The starting design is a nanobody directed at a HigB family toxin, part of a type II toxin-antitoxin system from FCB group bacteria.

Starting nanobody: QVQLVESGGGLVQAGGSLRLSCAASGRSSNFLSNGWFRQAPGKEREFVAAISVIDGSTYYADSVKGRFTISRDNAKNTVYLQMNSLKPEDTAVYYCAASLVTIRSVSDPDEYSYWGQGTQVTVSS

Target: MRVISRKPLNEFARLYPDSQPGLSAWWKIMKAKSYERPSALKRDFPSASFIGGETTVFNIGGNKYRLVANIVYTMRTVFVEGVYTHIEYDRLTRAGLLGS

The two are predicted to dock like this:
């Protein structure tokens, strides 16, 4: 997949260094694979959540962190919305600020 | 990919008001921290104001407290700086800044990863 961009991953890992192994593994898989549809992605990421539209949520570092992305399968492109702590993710979800 | 664009700068008489806007162009990541900085000729860049998206907390430099108000429109993904009771000392280039994380040291420019090109504010006496 074309991934746009690594910058949210790097900025988050600077504050939360224990996220780095999980974020690096996610990046490596996404750069190496070309997913045609959500079911193909779900095989590699069984815990991924599809929360509506193009928005997909990945678990990072077990349940500590969430990576939120908009995936356009027709373009083979992943737009990283952000990486969040569990608390930040919950607040953004309640405020309706995810997936735009 | 993402550019911050300031607008609303200009020339104003002392005691006047201006409203600066900062919008993200293109497909953007979700910013969690926003700030305003300014730089006058021959001076170092200084902190003006900041806002945290997660808890809505606002922060101000002592020199602008009570005169300037930072706000955010989450629906438009736009940050504003309302500047009232403007003084000649407020003359500067104003820069908007953003971060993808919640910043703790909001007055440190090195904490912000995204910057606009600036908008000129000139306050005449």
């Amino acid at each position: 997949m074309r991934v746009i961009s690594r910058k949210p991953l790097n900025e988050f890992a600077r504050l939360y260094p224990d996220s780095q192994p999980g974020l690096s593994a996610w990046w490596k898989i996404m750069k190496a694979k070309s997913y045609e549809r959500p079911s193909a992605l779900k095989r590699d990421f069984p815990s991924a959540s599809f929360i509506g539209g193009e928005t997909t949520v990945f678990n990072i570092g077990g349940n500590k962190y969430r990576l939120v992305a908009n995936i356009v399968y027709t373009m083979r492109t992943v737009f990283v919305e952000g990486v969040y702590t569990h608390i930040e993710y919950d607040r953004l979800t309640r405020a309706g600020l995810l997936g735009s | 990919q993402v550019q911050l664009v300031e607008s609303g700068g200009g020339l104003v008489q002392a005691g006047g008001s201006l409203r600066l806007s900062c919008a993200a162009s293109g497909r953007s990541s979700n910013f969690l921290s926003n700030g305003w900085f300014r730089q006058a000729p021959g001076k170092e860049r200084e902190f003006v104001a900041a806002i945290s998206v997660i808890d809505g907390s606002t922060y101000y430099a002592d020199s602008v407290k009570g005169r300037f108000t930072i706000s955010r429109d989450n629906a438009k993904n736009t940050v504003y700086l309302q500047m009232n009771s403007l003084k000649p000392e407020d003359t500067a280039v104003y820069y908007c800044a953003a971060s993808l994380v919640t910043i703790r040291s909001v007055s440190d420019p090195d904490e912000y990863s995204y910057w606009g090109q600036g908008t000129q504010v000139t306050v005449s006496s």

All structures and effects described here come from structure prediction, and none has been measured. Each chain is numbered sequentially, with no antibody scheme.

The nanobody's CDR1 loop lies along the target strand carrying Phe79, Val80 and Glu81. CDR2 rests on a target helix at Glu88, Arg91 and Leu92, while CDR3 covers a helical stretch from target Lys7 to Leu15. In the framework, binder Asn74 touches target Leu97. This design is the current lead until a mutant improves on it.

## Mutant 1

Q: Val101 in CDR3 rests against target Glu11 and Leu15. What does Val101Ser do?

A: It is predicted to destabilize the complex greatly, leaving no reliable binding pose. Small, polar serine probably cannot cover the nonpolar surface that valine shields.

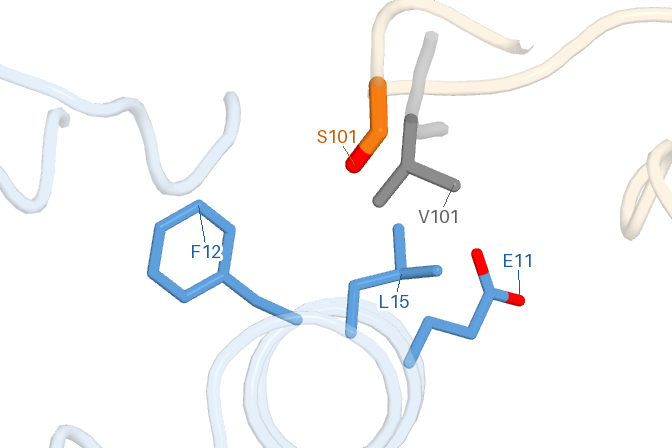
Val101Ser is shown with the old side chain gray, the new one orange, and target Glu11, Phe12 and Leu15 blue. These views use one predicted model apiece and draw its polar contacts as dashes; the text counts only contacts that most of the models share.

## Mutant 2

Q: Ile54 in CDR2 lies on target Glu88, Arg91 and Leu92. How does Ile54Leu fare?

A: Predicted stability is essentially unchanged, so the current lead stays. Leucine keeps target Glu88 and Leu92 but leaves Arg91. Binder Asn30 gains hydrogen bonds to target Glu81 and the Leu97 backbone, while binder Thr102 loses its bond to target Glu88. These shifts may cancel.

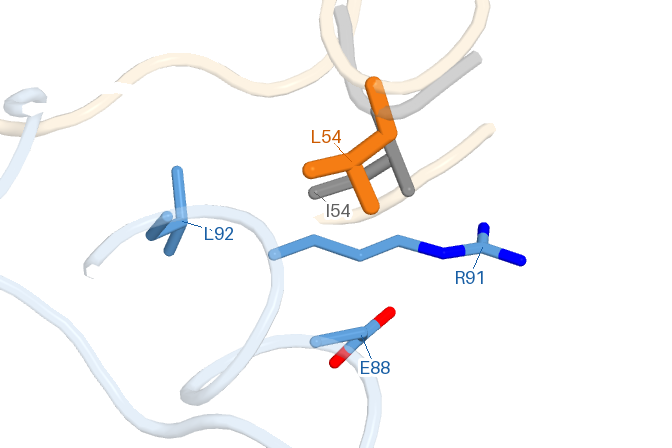
Ile54Leu is shown beside target Glu88, Arg91 and Leu92.

## Mutant 3

Q: Ser29 in CDR1 hydrogen-bonds to the backbone of target Val80. What follows from Ser29Ile?

A: A large destabilization is predicted, and the nanobody's placement becomes uncertain. Isoleucine is nonpolar and branches near its backbone, which may fit poorly against a polar strand edge.

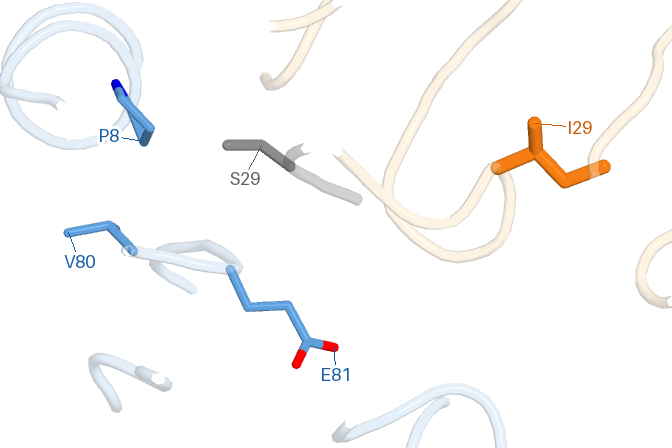
Ser29Ile is overlaid on the earlier pose near target Pro8, Val80 and Glu81.

## Mutant 4

Q: Arg27 in CDR1 forms a salt bridge with target Glu54 and leans on Phe79. What is the effect of Arg27Asn?

A: The mutation is predicted to destabilize the complex severely, and no dependable pose emerges. Asparagine is neutral and short, so it probably supplies neither the charge pair nor the packing.

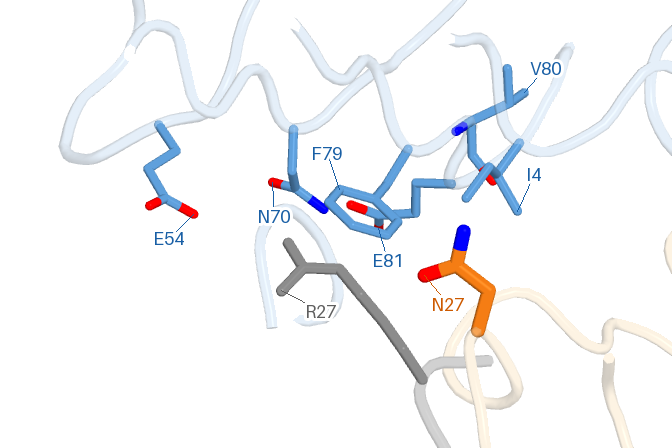
Arg27Asn is overlaid on the earlier pose near target Glu54 and Phe79.

## Mutant 5

Q: Binder Ser29 bonds to the target Val80 backbone, while Ser57 in CDR2 and Val106 in CDR3 make no lasting contact. What do Ser29Gln, Ser57Asn and Val106Pro do together?

A: They leave predicted stability about level and are not kept. Gln29 only grazes target Pro8, Val80 and Glu81, and the other two remain unengaged. Serine's hydrogen bond thus seems dispensable in this combination, perhaps because flexible, polar glutamine adapts where isoleucine cannot.

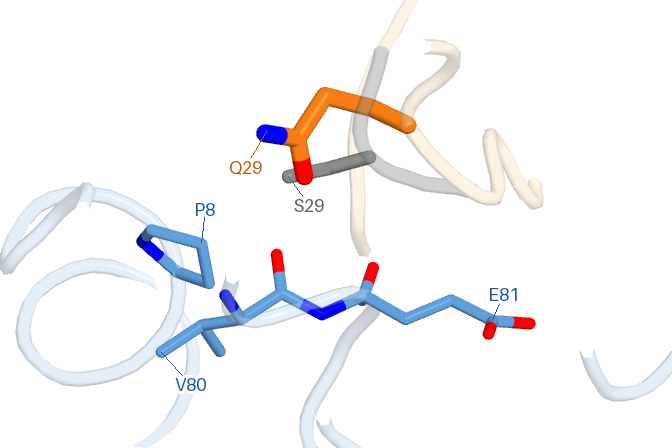
Ser29Gln is shown with target Pro8, Val80 and Glu81.

## Mutant 6

Q: In CDR1, Arg27 engages target Glu54 and Phe79, and Leu32 touches target Tyr84 and Leu92. Ser113 in CDR3 hydrogen-bonds to target Lys7 and Glu11. What about Arg27Tyr, Leu32Tyr and Ser113Tyr?

A: Together they are predicted to destabilize the complex sharply, with no clear docking position. The missing arginine charge or crowding by the rings could be responsible.

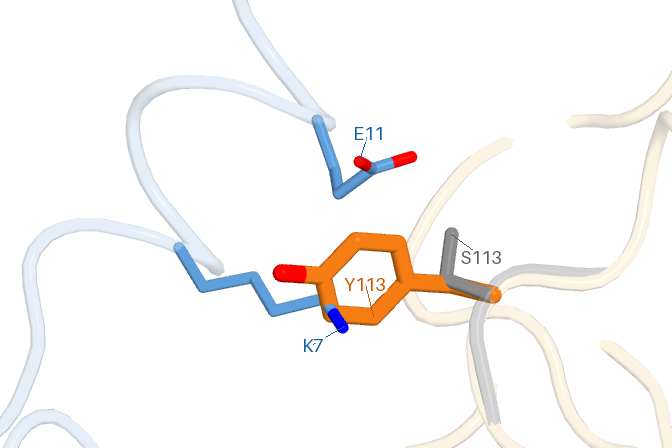
Ser113Tyr is overlaid on the earlier pose beside target Lys7 and Glu11.

## Mutant 7

Q: Leu100 in CDR3 sits against target Lys7 and Pro8. What does Leu100Thr do?

A: It is predicted to stabilize the complex, and this mutant becomes the current lead. Thr100 still touches target Pro8 and now hydrogen-bonds to Glu11 through both backbone and side chain. Nearby, binder Ser99 gains a bond to target Glu11, binder Val101 reaches target Phe12, and binder Asp110 forms a backbone hydrogen bond with target Arg14. Threonine's hydroxyl suits a carboxylate and probably helps the whole loop settle.

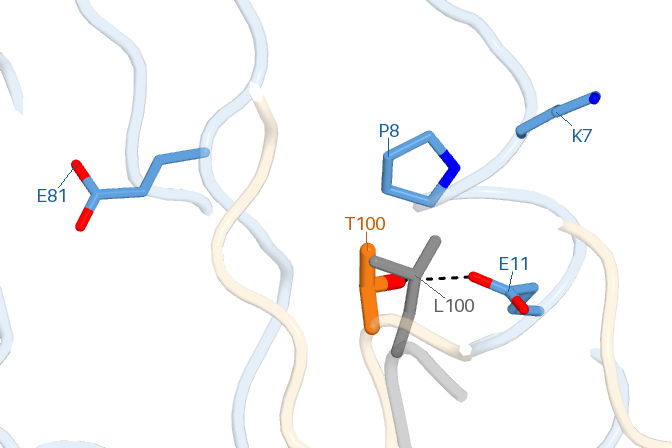
Leu100Thr is shown with target Lys7, Pro8 and Glu11.

## Mutant 8

Q: Binder Leu32 touches target Tyr84 and Leu92, while Ser113 and Tyr114 in CDR3 both contact target Lys7 and Glu11. How do Leu32Pro, Ser113Ala and Tyr114Lys fare?

A: The prediction is a strongly destabilized complex without a trustworthy pose. Proline may distort CDR1, alanine lacks serine's hydroxyl, and lysine may repel target Lys7, but these effects cannot be separated.

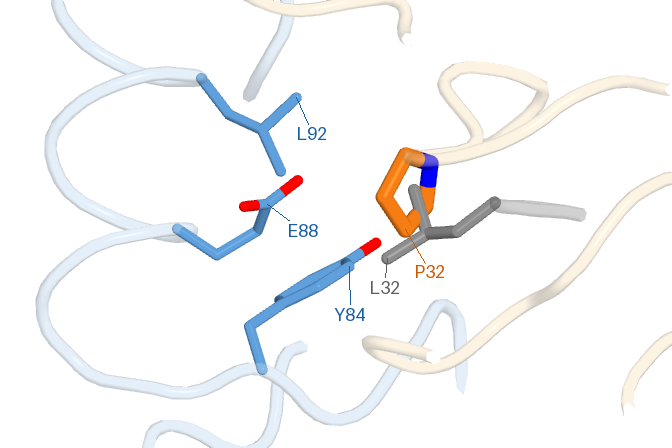
Leu32Pro is shown with target Tyr84, Glu88 and Leu92.

## Mutant 9

Q: Binder Ser29 bonds to target Val80, binder Ile54 now rests on target Arg91, and Thr102 in CDR3 brushes target Leu15 and Glu88. What comes of Ser29Asp, Ile54Thr and Thr102Asn?

A: This set is predicted to destabilize the complex greatly, leaving its geometry unresolved. Aspartate may be repelled by target Glu81, and threonine offers less packing surface than isoleucine.

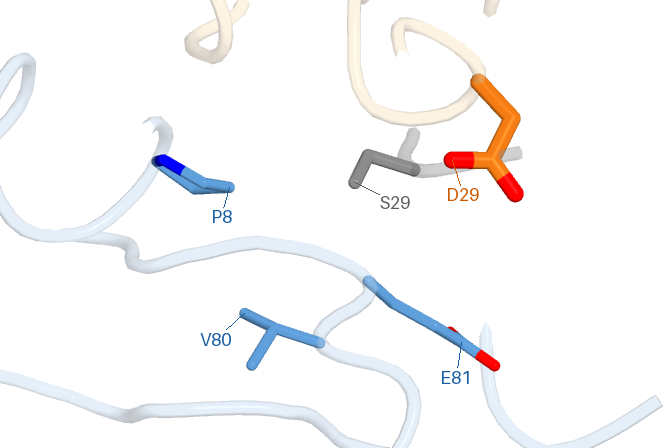
Ser29Asp is shown near target Pro8, Val80 and Glu81.

## Mutant 10

Q: Ser99 in CDR3 hydrogen-bonds to target Glu11. What happens with Ser99Trp?

A: Severe destabilization is predicted, and the nanobody cannot be placed reliably. The large indole ring probably finds no room where the loop meets the helix.

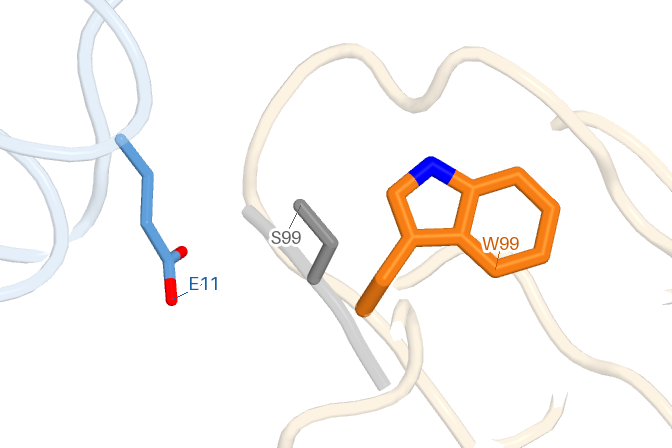
Ser99Trp is shown beside target Glu11.

## Mutant 11

Q: What if the same partner of target Glu11 instead undergoes Ser99Asp?

A: This too is predicted to destabilize the complex heavily, with no convincing pose. Aspartate is fairly small, so repulsion from target Glu11 is a likelier cause than bulk.

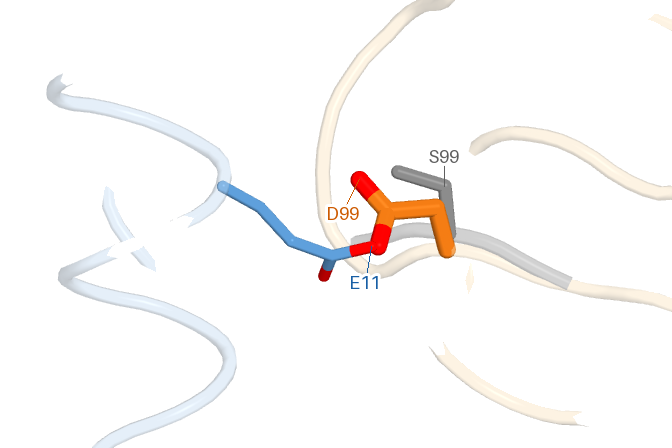
Ser99Asp is overlaid on the earlier pose beside target Glu11.

## Mutant 12

Q: Binder Ile54 touches target Arg91, its CDR2 neighbour Asp55 has no regular partner, and binder Tyr114 lies on target Lys7 and Glu11. What do Ile54Glu, Asp55Trp and Tyr114Lys do?

A: They are predicted to destabilize the complex greatly, and the binding mode becomes unclear. Glutamate could pair with target Arg91 but may be repelled by Glu88. Tyr114Lys, shared with mutant 8, is another suspect, though neither mutant isolates it.

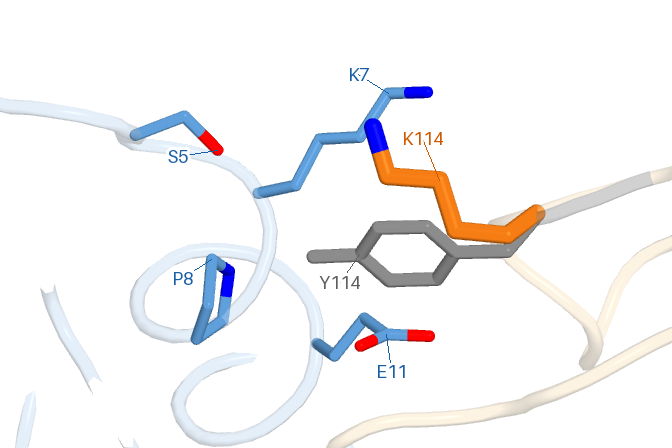
Tyr114Lys is overlaid on the earlier pose near target Lys7 and Glu11.

## Mutant 13

Q: Tyr112 in CDR3 makes only glancing contact with target Glu11. How does Tyr112Lys fare?

A: A strongly destabilized complex is predicted, with no settled pose. So faint a contact does not explain this; the tyrosine may support the shape of CDR3.

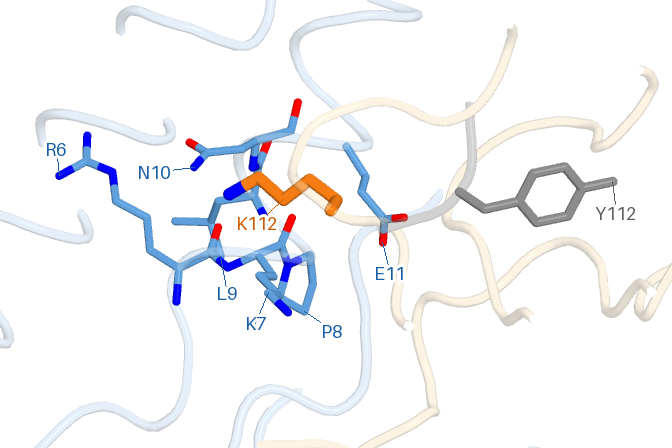
Tyr112Lys is overlaid on the earlier pose near target Arg6, Lys7 and Glu11.

## Mutant 14

Q: Asn30 in CDR1 lies against target Glu81, pairs with its backbone and hydrogen-bonds to target Tyr84. Binder Ser99 bonds to target Glu11, and binder Asp110 has a backbone bond with target Arg14. What follows from Asn30Ile, Ser99Ala and Asp110Asn?

A: The combination is predicted to stabilize the complex, and all three mutations enter the current lead. Ile30 keeps both contacts with target Glu81 and trades the Tyr84 bond for packing against target Leu98. Ala99 and Asn110 merely skim their former partners. Added hydrophobic contact may outweigh the lost hydrogen bonds, although no single mutation can be credited.

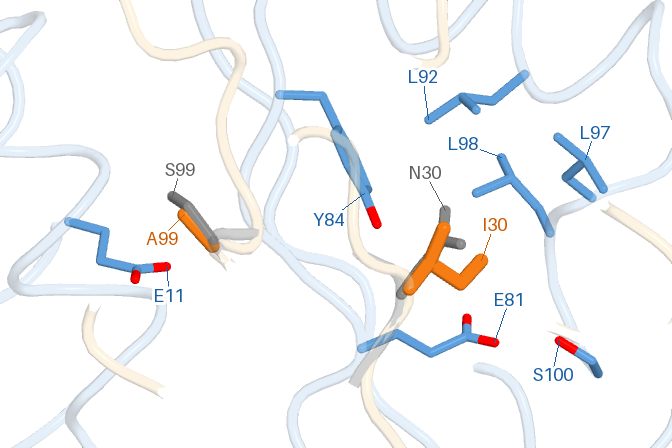
Asn30Ile and Ser99Ala are shown with target Glu11, Glu81, Tyr84 and Leu98.

## Mutant 15

Q: Binder Ile54 now touches target Glu88 and Arg91. In CDR3, Thr102 grazes target Leu15 and Glu88, while its neighbour Ile103 has no consistent contact. What about Ile54Leu, Thr102Asn and Ile103Leu?

A: Stabilization of the complex is predicted, making this the current lead. Leu54 rests on target Glu88 and Leu92, while contacts at the other two positions are unchanged. Packing leucine against leucine may help, but Ile54Leu alone is neutral in the starting design, so the contacts do not fully explain the gain.

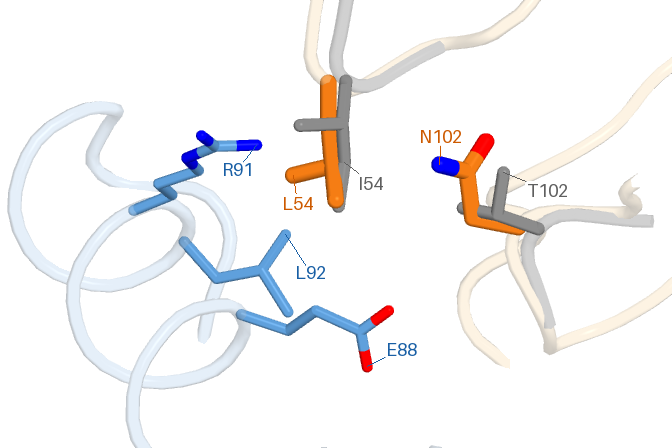
Ile54Leu and Thr102Asn are shown with target Glu88, Arg91 and Leu92.

## Mutant 16

Q: Binder Val101 covers target Glu11, Phe12 and Leu15, binder Ser113 bonds to target Lys7 and Glu11, and binder Tyr114 touches target Lys7. What do Val101Arg, Ser113Glu and Tyr114Gln do?

A: They are predicted to destabilize the complex severely, and no credible pose remains. Plausible causes include a bulky charge on a hydrophobic patch and an acid facing target Glu11.

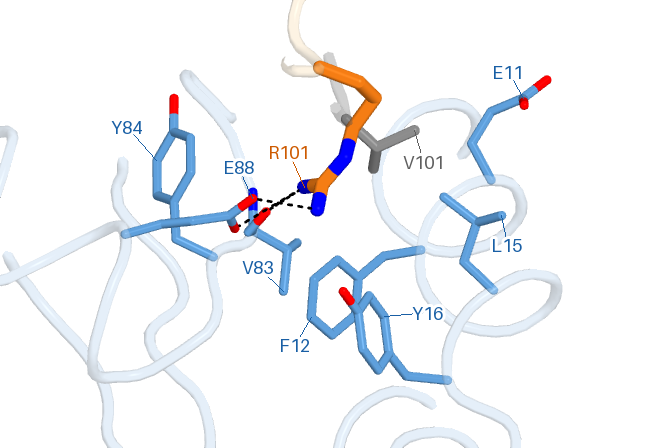
Val101Arg is shown with target Glu11, Phe12 and Leu15.

## Mutant 17

Q: Binder Ser29 contacts target Val80 and Glu81, Val53 in CDR2 brushes target Leu97, and binder Thr100 engages target Pro8 and Glu11. How do Ser29Met, Val53Gly and Thr100Lys fare?

A: The complex is predicted to be greatly destabilized, its arrangement uncertain. Despite its complementary charge, lysine may be too long to reproduce threonine's bonds to target Glu11. Methionine's bulk or glycine's flexibility could also contribute.

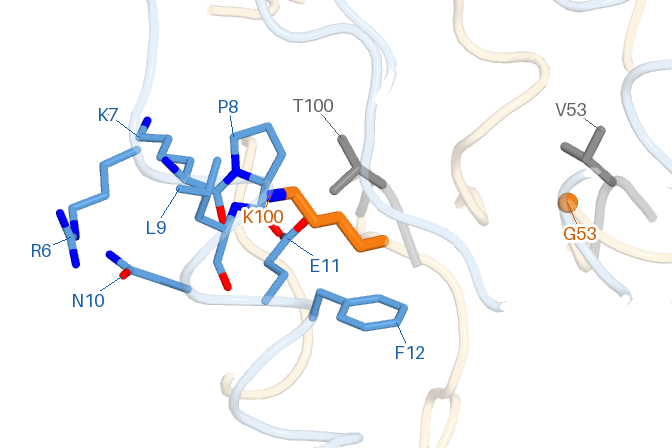
Thr100Lys and Val53Gly are overlaid on the earlier pose, with target Lys7, Pro8 and Glu11 drawn.

## Mutant 18

Q: Leu54 in CDR2 lies against target Glu88 and Leu92. What is the effect of Leu54Tyr?

A: It is predicted to destabilize the complex sharply, giving no reliable pose. A site that accepts isoleucine and leucine may be unable to fit a longer, rigid aromatic side chain.

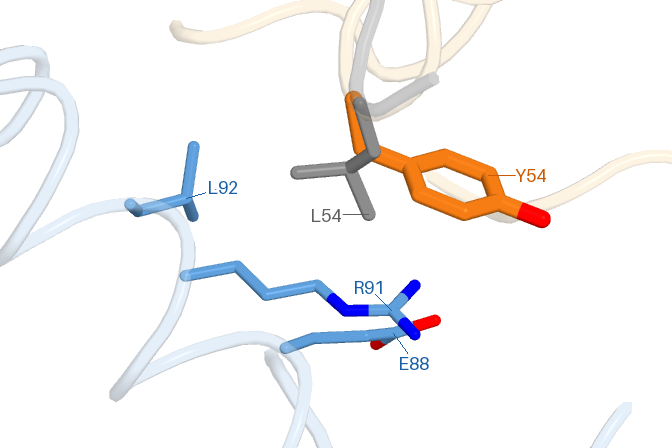
Leu54Tyr is overlaid on the earlier pose near target Glu88, Arg91 and Leu92.

## The resulting design

Mutant 15 is the best overall, with a complex predicted to be far more stable than the starting one and a confidently modelled interface. It carries Asn30Ile, Ile54Leu, Ser99Ala, Leu100Thr, Thr102Asn, Ile103Leu and Asp110Asn.

Final nanobody: QVQLVESGGGLVQAGGSLRLSCAASGRSSIFLSNGWFRQAPGKEREFVAAISVLDGSTYYADSVKGRFTISRDNAKNTVYLQMNSLKPEDTAVYYCAAATVNLRSVSDPNEYSYWGQGTQVTVSS

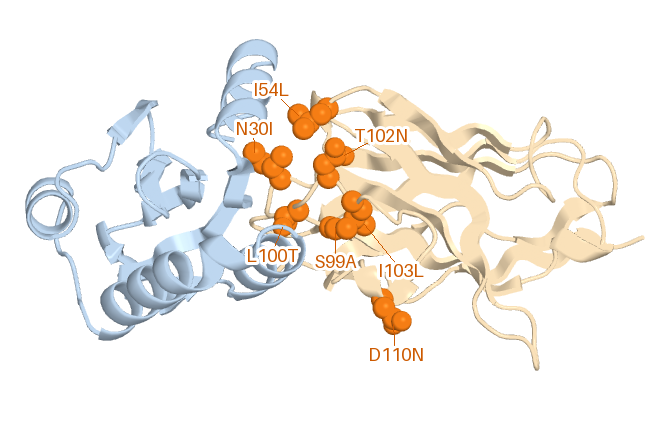
The whole final complex is shown with the target pale blue, the binder pale orange and the changed side chains as orange spheres.

In CDR1, the predictions favor arginine at 27 for target Glu54 and Phe79, and a neutral polar residue at 29. Aliphatic side chains suit binder positions 30, 32 and 54, against target Leu98, Tyr84 and Leu92, with position 30 keeping its backbone pairing to target Glu81.

In CDR3, they favor a close fit around target Glu11: a small uncharged residue at 99, hydrogen-bonding threonine at 100, and hydrophobic valine at 101 over target Phe12 and Leu15. Binder Tyr112 appears worth keeping, as do Ser113 and Tyr114, though those two are changed only in combinations.

The predictions argue against a short neutral residue at binder position 27, isoleucine at 29, tyrosine at 54, bulk or negative charge at 99, a polar residue at 101 and lysine at 112.